# Interface mutations in a minibinder designed against shikimate kinase

Target, shikimate kinase from Chloroflexota: MSHPIILIGPLKAGKSTAGKLLAAALGWPFYSLDALERRYTEPAGFDPDRARALRAAEGDWAWYSYRRRFFPAAVAGFLAEHPAGVLELGGGHPIAADPVGQAQITASLAPYRHVILLVPSQDRLASVRLLNSRLRPEWQADDWNRHFLADDRYWQLATHVVLTEGRGVDETVGELVAIGC

Starting binder, 93 residues: VLPLSSSQSSERSEEILARLPEIIALYNRFRRKRYRAAISKNSQPALYLLADDDDSDDGFFYGAYDGDADEAEEEEAEFDAEFLAAAARLFQQ

Predicted structure:
Amino acid sequence: MSHPIILIGPLKAGKSTAGKLLAAALGWPFYSLDALERRYTEPAGFDPDRARALRAAEGDWAWYSYRRRFFPAAVAGFLAEHPAGVLELGGGHPIAADPVGQAQITASLAPYRHVILLVPSQDRLASVRLLNSRLRPEWQADDWNRHFLADDRYWQLATHVVLTEGRGVDETVGELVAIGC
Amino acid sequence: VLPLSSSQSSERSEEILARLPEIIALYNRFRRKRYRAAISKNSQPALYLLADDDDSDDGFFYGAYDGDADEAEEEEAEFDAEFLAAAARLFQQ
């Protein structure tokens, strides 16, 4: 019996590349919540014009702070609509703004056999530094991955952890196949 | 009850893993093609950087609701669909 494989992790953890390669190897569809976020957040009240105005007036953090209110709806809707395949949550999607939203995300992910965290290492600070160094220069000053890895929430949500530091993409995908099969 | 299919599961995993070098090579060809297409169009080439793990999170910063990102998301979805279709054909014979 095959179960969907859900990939989670901070920005630049390699989820998209590994997910697409895994889907290709399995002959499964690949879906990314990054591409579909508004499909699920707009019915929940997300206003893209407000998000755009906040970003222009106040910068990336204000824009993100507004978006993340709707991440529990995005996660729930995305998982409900895609019962099969390799499913990628974007960086930050599982990290809710408040405890109620976090409980909703936890409940949405709880039924799944394969919620796999991709992260460089168990050393959270080293992982933050490495992942932030992969961001485009214009985004490096904001320390995004320190925010996403500030606590253990990714580890609490995950059924499996795949450590990527020092490994080629073939080794990472190989471990994903071993977990999912 | 007997342990089900540990040798079948191993054999299936080995078959899947044997595909990886060709799939990775195919993916890299698609990534280079996408990068060249972005450069040629002089459209947001930064969204198509050539690195195994660099493109996983550009969607976070350019999401589906930024006007600049709509065309890039359609192009990414098209390349992903082409890649997955090509991978499926690679192993049908």

The site has two main regions. On a helical face of the target, L21, A24, A25, V173 and V177 form a nonpolar surface beside T17 and K20, which binder helices 1 and 4 cover. Nearby, an acidic binder loop and the short helix 3 meet the target's P10–G14 loop and a pocket lined by target L11, Y64, W139, W144 and F148, bordered by arginines.

All structures and binding outcomes described here are computed, not measured. Each trial mutates the best design so far, called the template.

## Trial 1

Relative to the template, L47→E, Y62→S and F83→I are predicted to disfavor complex formation. In binder helix 4, F83 lies against target K20 and A24, whereas isoleucine reaches only A24. Serine 62 gives up a hydrogen bond to target R136 and contact with W139, while position 47 is peripheral. Poorer coverage of the helical face may contribute, although no mutation is isolated. The template is retained.

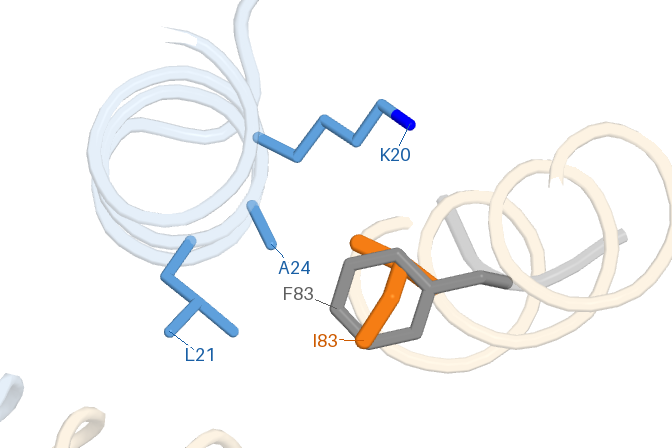
Binder F83→I beside target K20, L21 and A24, with the old side chain gray, the new one orange and target residues blue. Here and below, any dashes link polar atoms that lie close in one sampled model; the text follows the consensus of the predictions, so the two can differ.

## Trial 2

With I16→M, Y27→L, D53→N and D57→W, the binder is expected to bind far less readily. Binder D57, in helix 3, fits against target L11 and K12 and hydrogen-bonds to the K12 backbone; tryptophan, perhaps too bulky there, lies against target D34 instead. In helix 1, M16 loses target V177 and L27 loses target T17. Position 53 stays marginal. None is kept.

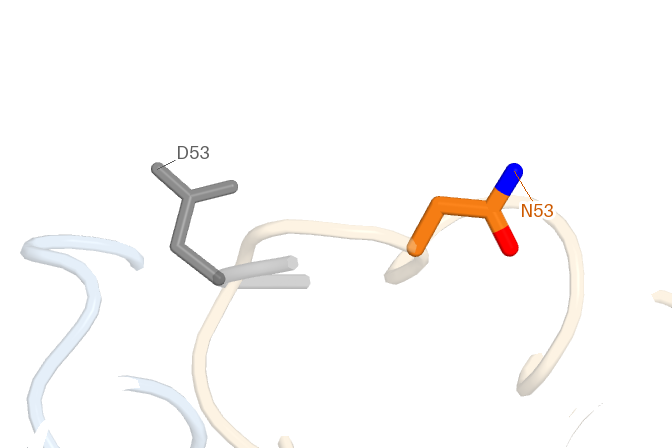
Binder D53→N, with the old binder overlaid on the new pose and no target residue near enough to draw.

## Trial 3

For Y27→Q, R34→Y, D54→W and Y65→E, the prediction is looser binding. Binder loop residue 65 leaves target R38, F46 and R67 for R52, W63 and a salt bridge with R55. Binder Q27 and W54 hydrogen-bond to target T17, and Y34 removes a positive charge near target K20. These polar gains may not repay the aromatic packing lost at 27 and 65. The template stands.

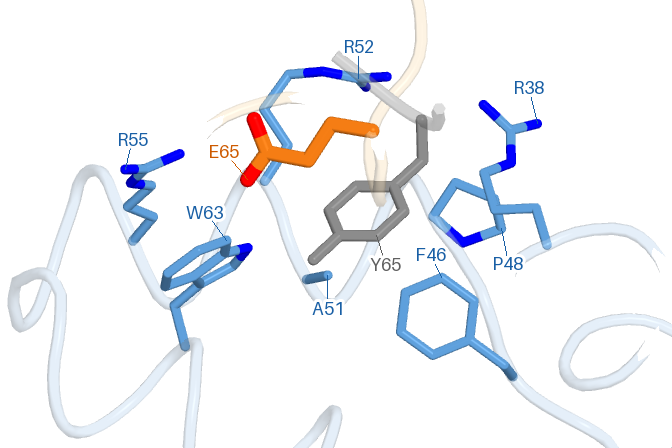
Binder Y65→E among target R38, F46, R52, R55 and W63.

## Trial 4

Carrying A46→G, L49→T, D57→E and F83→V, the binder is predicted to bind much worse than the template. The longer E57 abandons the target K12 backbone for a salt bridge with R136, and V83 no longer holds target K20 or A24. Positions 46 and 49 make no lasting contact, but glycine and threonine could weaken binder helix 2. The set is discarded.

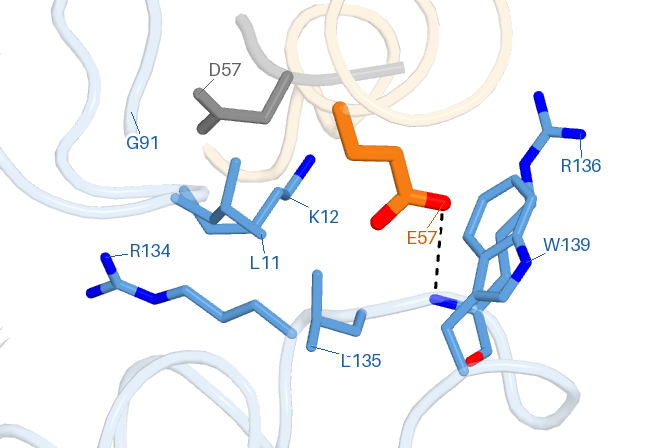
Binder D57→E with target L11, K12, L135, R136 and W139.

## Trial 5

Compared with the template, S56→Y, D58→E, Y62→A and F91→L favor complex formation in the model. Binder loop residue 56 moves from target G14 and S16 to D34 and A35. In helix 3, E58 switches its salt bridge from target K12 to R136 and rests against W139, the partners that A62 relinquishes. Glutamate's extra reach may thus compensate for the missing tyrosine. Binder L91 only grazes target A24 and A25. All four mutations enter the template.

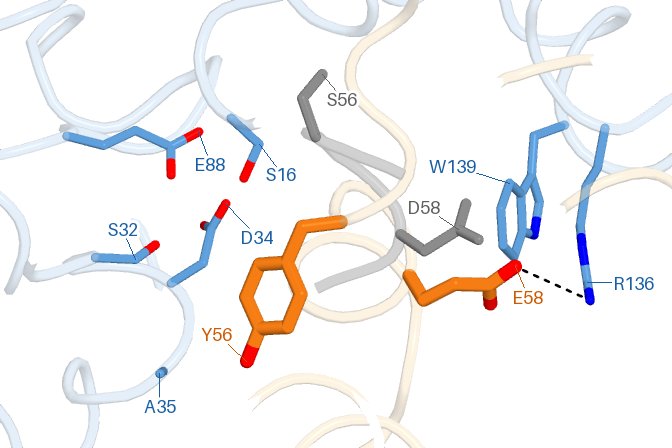
Binder S56→Y and D58→E with target S16, D34, A35, R136 and W139.

## Trial 6

With L4→I, Y56→F, F79→L and A87→L, the binder is expected to associate far less readily. The variant cannot be placed reliably, so its contacts offer no explanation. In the template, binder A87 sits against target A24, where leucine might be crowded, and Y56 meets target D34 and A35; positions 4 and 79 contribute little contact. The template is unchanged.

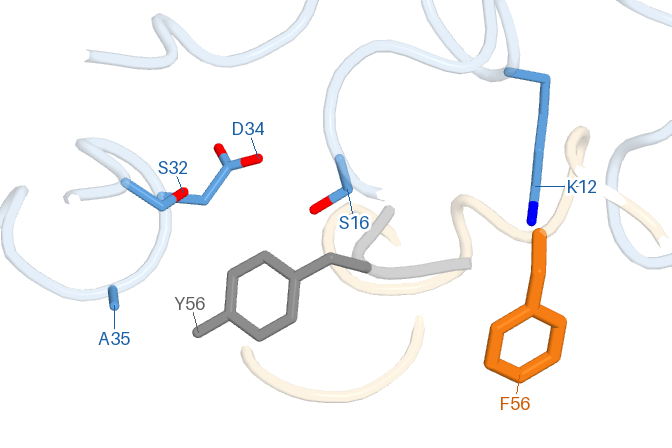
Binder Y56→F, overlaid on the earlier design's pose, near target S16, D34 and A35.

## Trial 7

For A51→N, D54→Y, F61→M and F79→L, predicted binding is about as tight as the template's. Binder M61 preserves contact with target L11, W139 and W144, suggesting that a flexible nonpolar chain can replace this ring. Y54 trades target K12 for G14, T17, V169 and T172, while positions 51 and 79 lose only glancing contacts. The salt bridge from binder D53 to target R134 disappears without evident net cost. Nothing is carried forward.

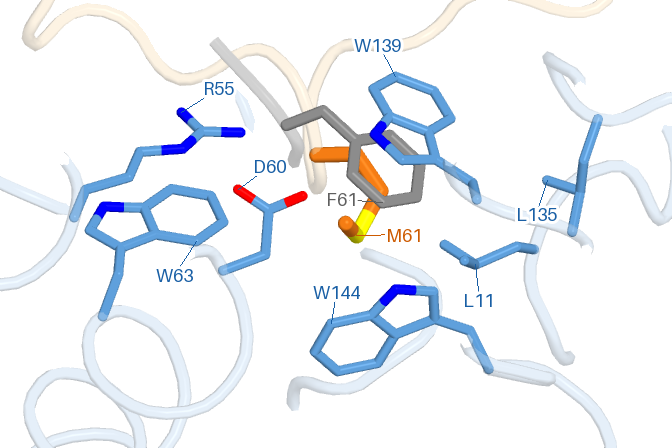
Binder F61→M among target L11, R55, W63, W139 and W144.

## Trial 8

Carrying A51→G, F60→Y, F61→M and E73→F, the binder is modelled to bind much like the template. Binder Y60 keeps target L11 but shifts from Y64, W144 and F148 toward D34, F71 and H93. M61 again holds its pocket, G51 is off the interface, and F73 in helix 4 settles against target D34 and A35. Gains and losses may cancel. The template stays.

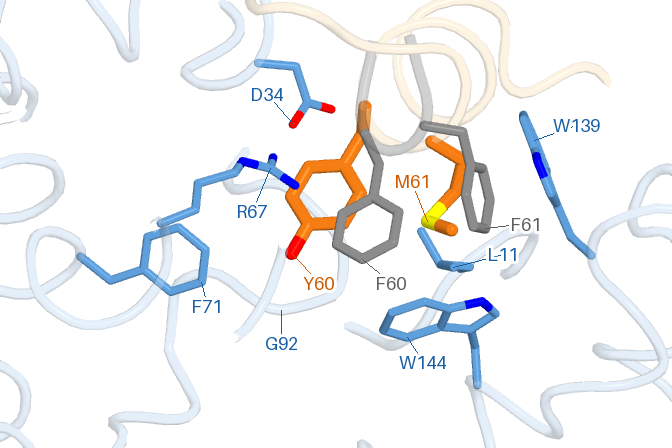
Binder F60→Y and F61→M with target L11, D34, R67, F71, W139 and W144.

## Trial 9

Relative to the template, L2→G, S13→E and G63→A leave predicted complex formation essentially unaffected. In binder helix 1, E13 reaches target A178 and C181, which serine only brushes. Neither G2 nor A63 engages the target consistently. Binder Y56 loses target D34 and A35, a hint that this contact is dispensable. The mutations are not adopted.

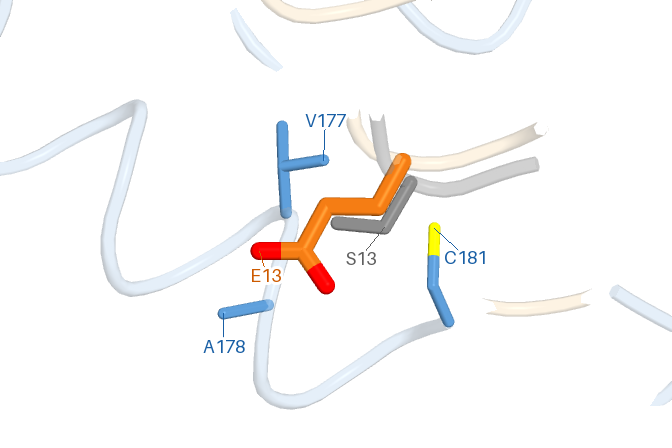
Binder S13→E beside target V177, A178 and C181.

## Trial 10

Given I16→M, Y56→F and E76→M, the binder is expected to bind less readily. Binder E76, in helix 4, forms a salt bridge with target K20 that neutral methionine cannot replace, a plausible source of the decline. However, M16 also exchanges target A25 for L26 and C181, and F56 largely withdraws from target D34 and A35. The template is retained.

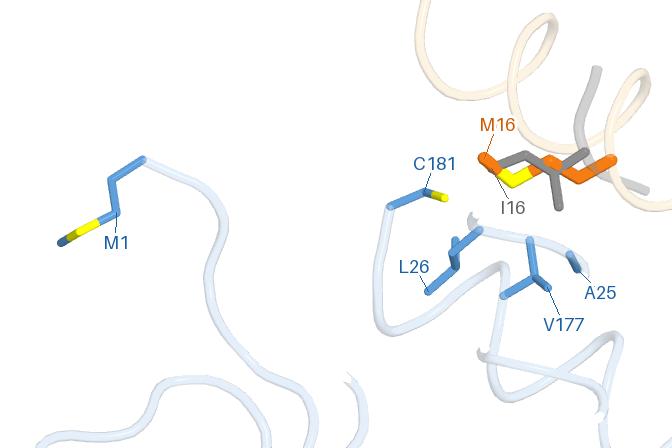
Binder I16→M with target A25, L26, V177 and C181.

## Trial 11

For Q44→K, D57→S and Y65→H, computed binding roughly matches the template's. Binder S57 loses the hydrogen bond to the target K12 backbone but also removes a negative charge near target D34. H65 hydrogen-bonds to target E37 and R67, where the template's tyrosine has no stable partner, and K44 stays clear of the interface. A small residue at 57 appears tolerable, though H65 may compensate. None is kept.

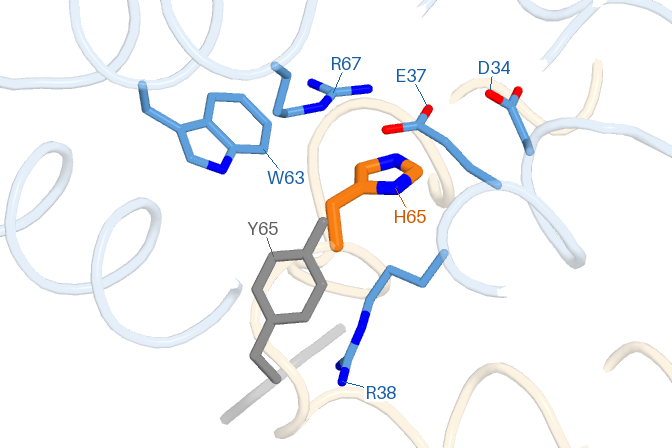
Binder Y65→H near target E37, W63 and R67, with the old binder overlaid on the new pose.

## Trial 12

Carrying L4→I, F60→E and A87→R, the binder is predicted to bind much worse. Binder F60 nestles among target L11, Y64, W144 and F148; glutamate loses these contacts, and the pose shifts. The cost of burying a charge in a nonpolar pocket is a likely explanation. R87 still meets target A24 and I4 makes no contact, but both positions also change in trial 6, so neither can be cleared. The set is discarded.

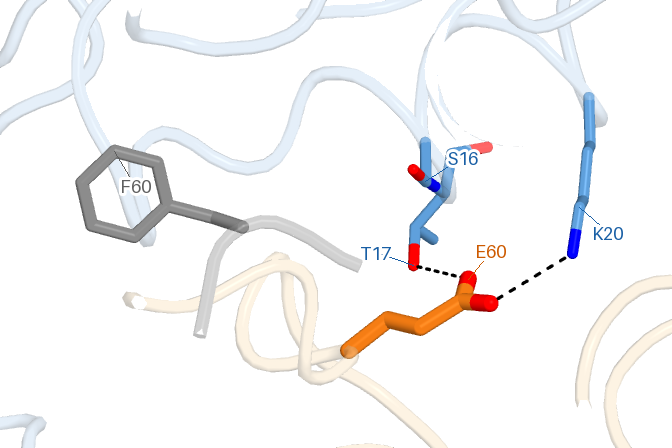
Binder F60→E with target S16, T17 and K20, the old binder overlaid on the new pose.

## Trial 13

Against the template, I16→F, Y27→I, Y65→D and D66→W are computed to disfavor complex formation strongly. No dependable pose emerges, leaving the new contacts unknown. In the template, binder I16 fits against target A25 and V177, and Y27 against T17 and L21, whereas 65 and 66 scarcely participate. A disturbed helix 1 fit is one possible cause. The template stands.

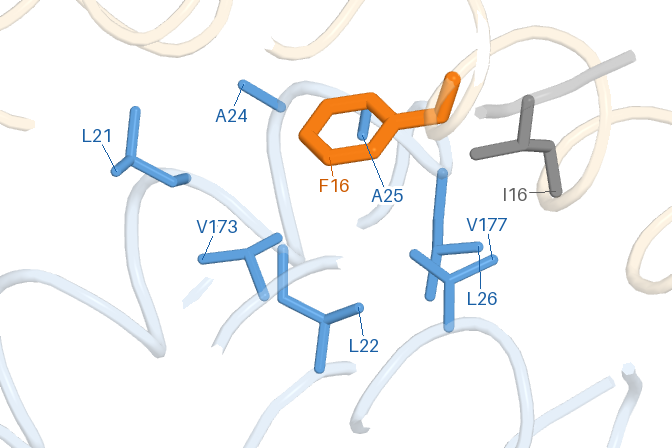
Binder I16→F, overlaid on the earlier design's pose, near target A25, L26, V173 and V177.

## Trial 14

With A51→S, Y56→A and Y65→F, the binder is expected to bind about as readily as before. Binder A56 gives up target D34 and A35 and merely skims S16, while S51 and F65 have no persistent partners. This suggests that the ring at 56 is not essential to the gain in trial 5. The template is unchanged.

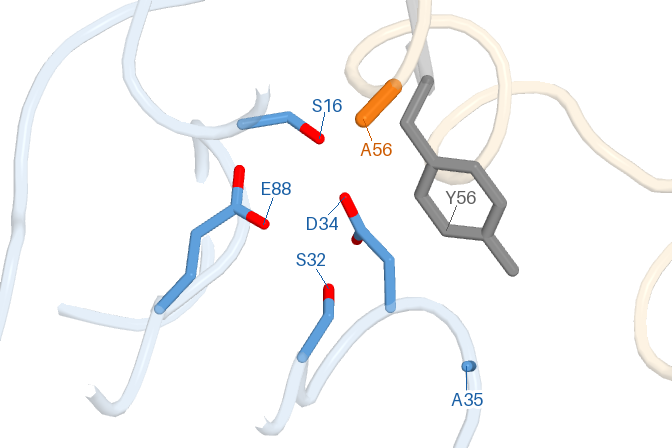
Binder Y56→A near target S16, D34 and A35.

## Trial 15

For L2→Y, D53→T, D54→H and L84→W, the model indicates looser binding. In helix 4, W84 adds target K20 and F30 to A23 and A24, but binder A87 loses A24, so the larger ring may unsettle the helix. Binder residues 53 and 54 trade target R134 and K12, respectively, for backbone hydrogen bonds to T17. Position 2 remains outside the interface. Nothing is carried forward.

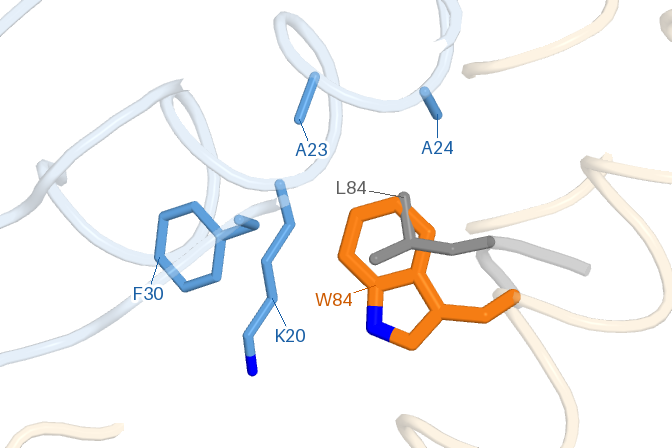
Binder L84→W against target K20, A23, A24 and F30.

## Trial 16

Carrying S13→Q, K33→R, Y56→D and F61→M, the binder is predicted to bind like the template. Binder D56 leaves target D34 and A35 to hydrogen-bond with the backbone of G14, K15 and S16. Backbone amides suit a carboxylate, although nearby target E88 may offset the benefit. Binder M61 keeps its pocket, Q13 meets target V177, and R33 has no partner. The template stays.

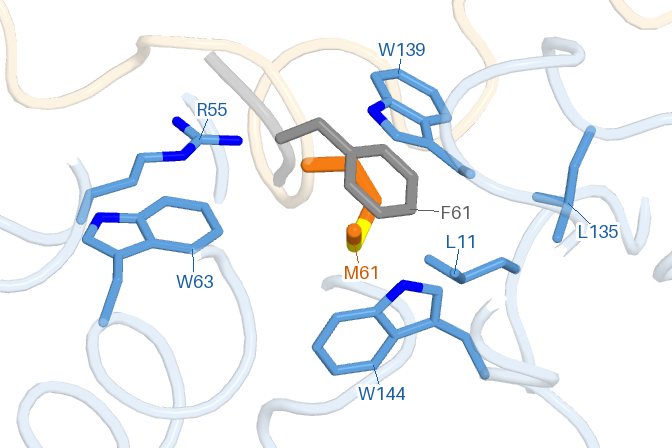
Binder F61→M with target L11, R55, W139 and W144.

## Trial 17

Relative to the template, Y27→F, E73→F and D80→T are predicted to favor complex formation. Binder F27 retains target T17 and L21 and adds K20. F73 replaces an acid near target D34 with a ring that lies against D34 and A35. T80 exchanges the salt bridge to target K20 for a hydrogen bond and gains F30. Broader nonpolar contact may explain the improvement, but no mutation can be credited alone, and E73→F also occurs in the neutral trial 8. All three are adopted.

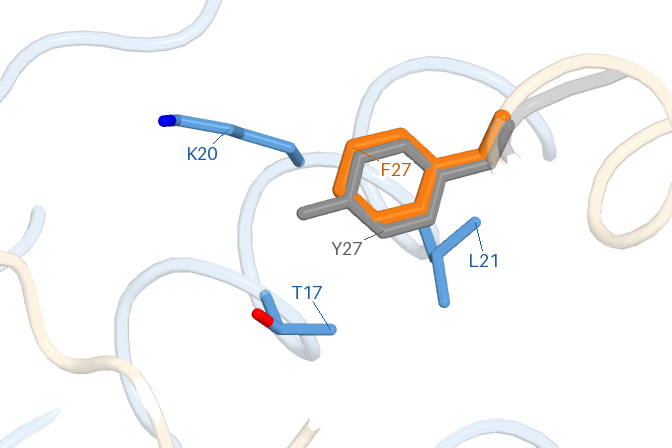
Binder Y27→F against target T17, K20 and L21.

## The best design and what the target favors

The best design combines S56→Y, D58→E, Y62→A and F91→L with Y27→F, E73→F and D80→T. It is predicted to bind better than the starting binder, and its interface is modelled with confidence.

Final binder: VLPLSSSQSSERSEEILARLPEIIALFNRFRRKRYRAAISKNSQPALYLLADDDDYDEGFFAGAYDGDADEAFEEEAEFTAEFLAAAARLLQQ

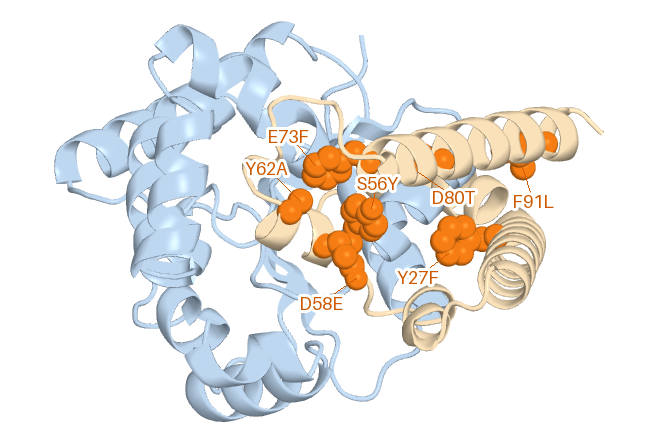
The whole final complex, with the target pale blue, the binder pale orange and side chains that differ from the start as orange spheres.

Because mutations come in groups, preferences at single positions are inferences. On the target's helical face, the predictions favor closely fitted nonpolar side chains: binder I16, L17, L20, I23 and I24, aromatic rings at 27 and 83, leucine at 84 and alanine at 87. Target K20 appears best served by packing along its chain together with polar partners, here binder E76 and T80.

In the target's aromatic pocket, the predictions favor a ring at binder position 60 and phenylalanine or methionine at 61. Around it, binder D55 and D57 hydrogen-bond to the backbone within target K12–S16, and binder E58 pairs with target R136. Binder position 56 accepts tyrosine, alanine or aspartate.

The changes to avoid, on these predictions, are a negative charge at binder 60 or 65, side chains larger than aspartate at 57, loss of the ring at 27 or 83, methionine or phenylalanine at 16, added bulk at 84 or 87, and removal of the acid at 76.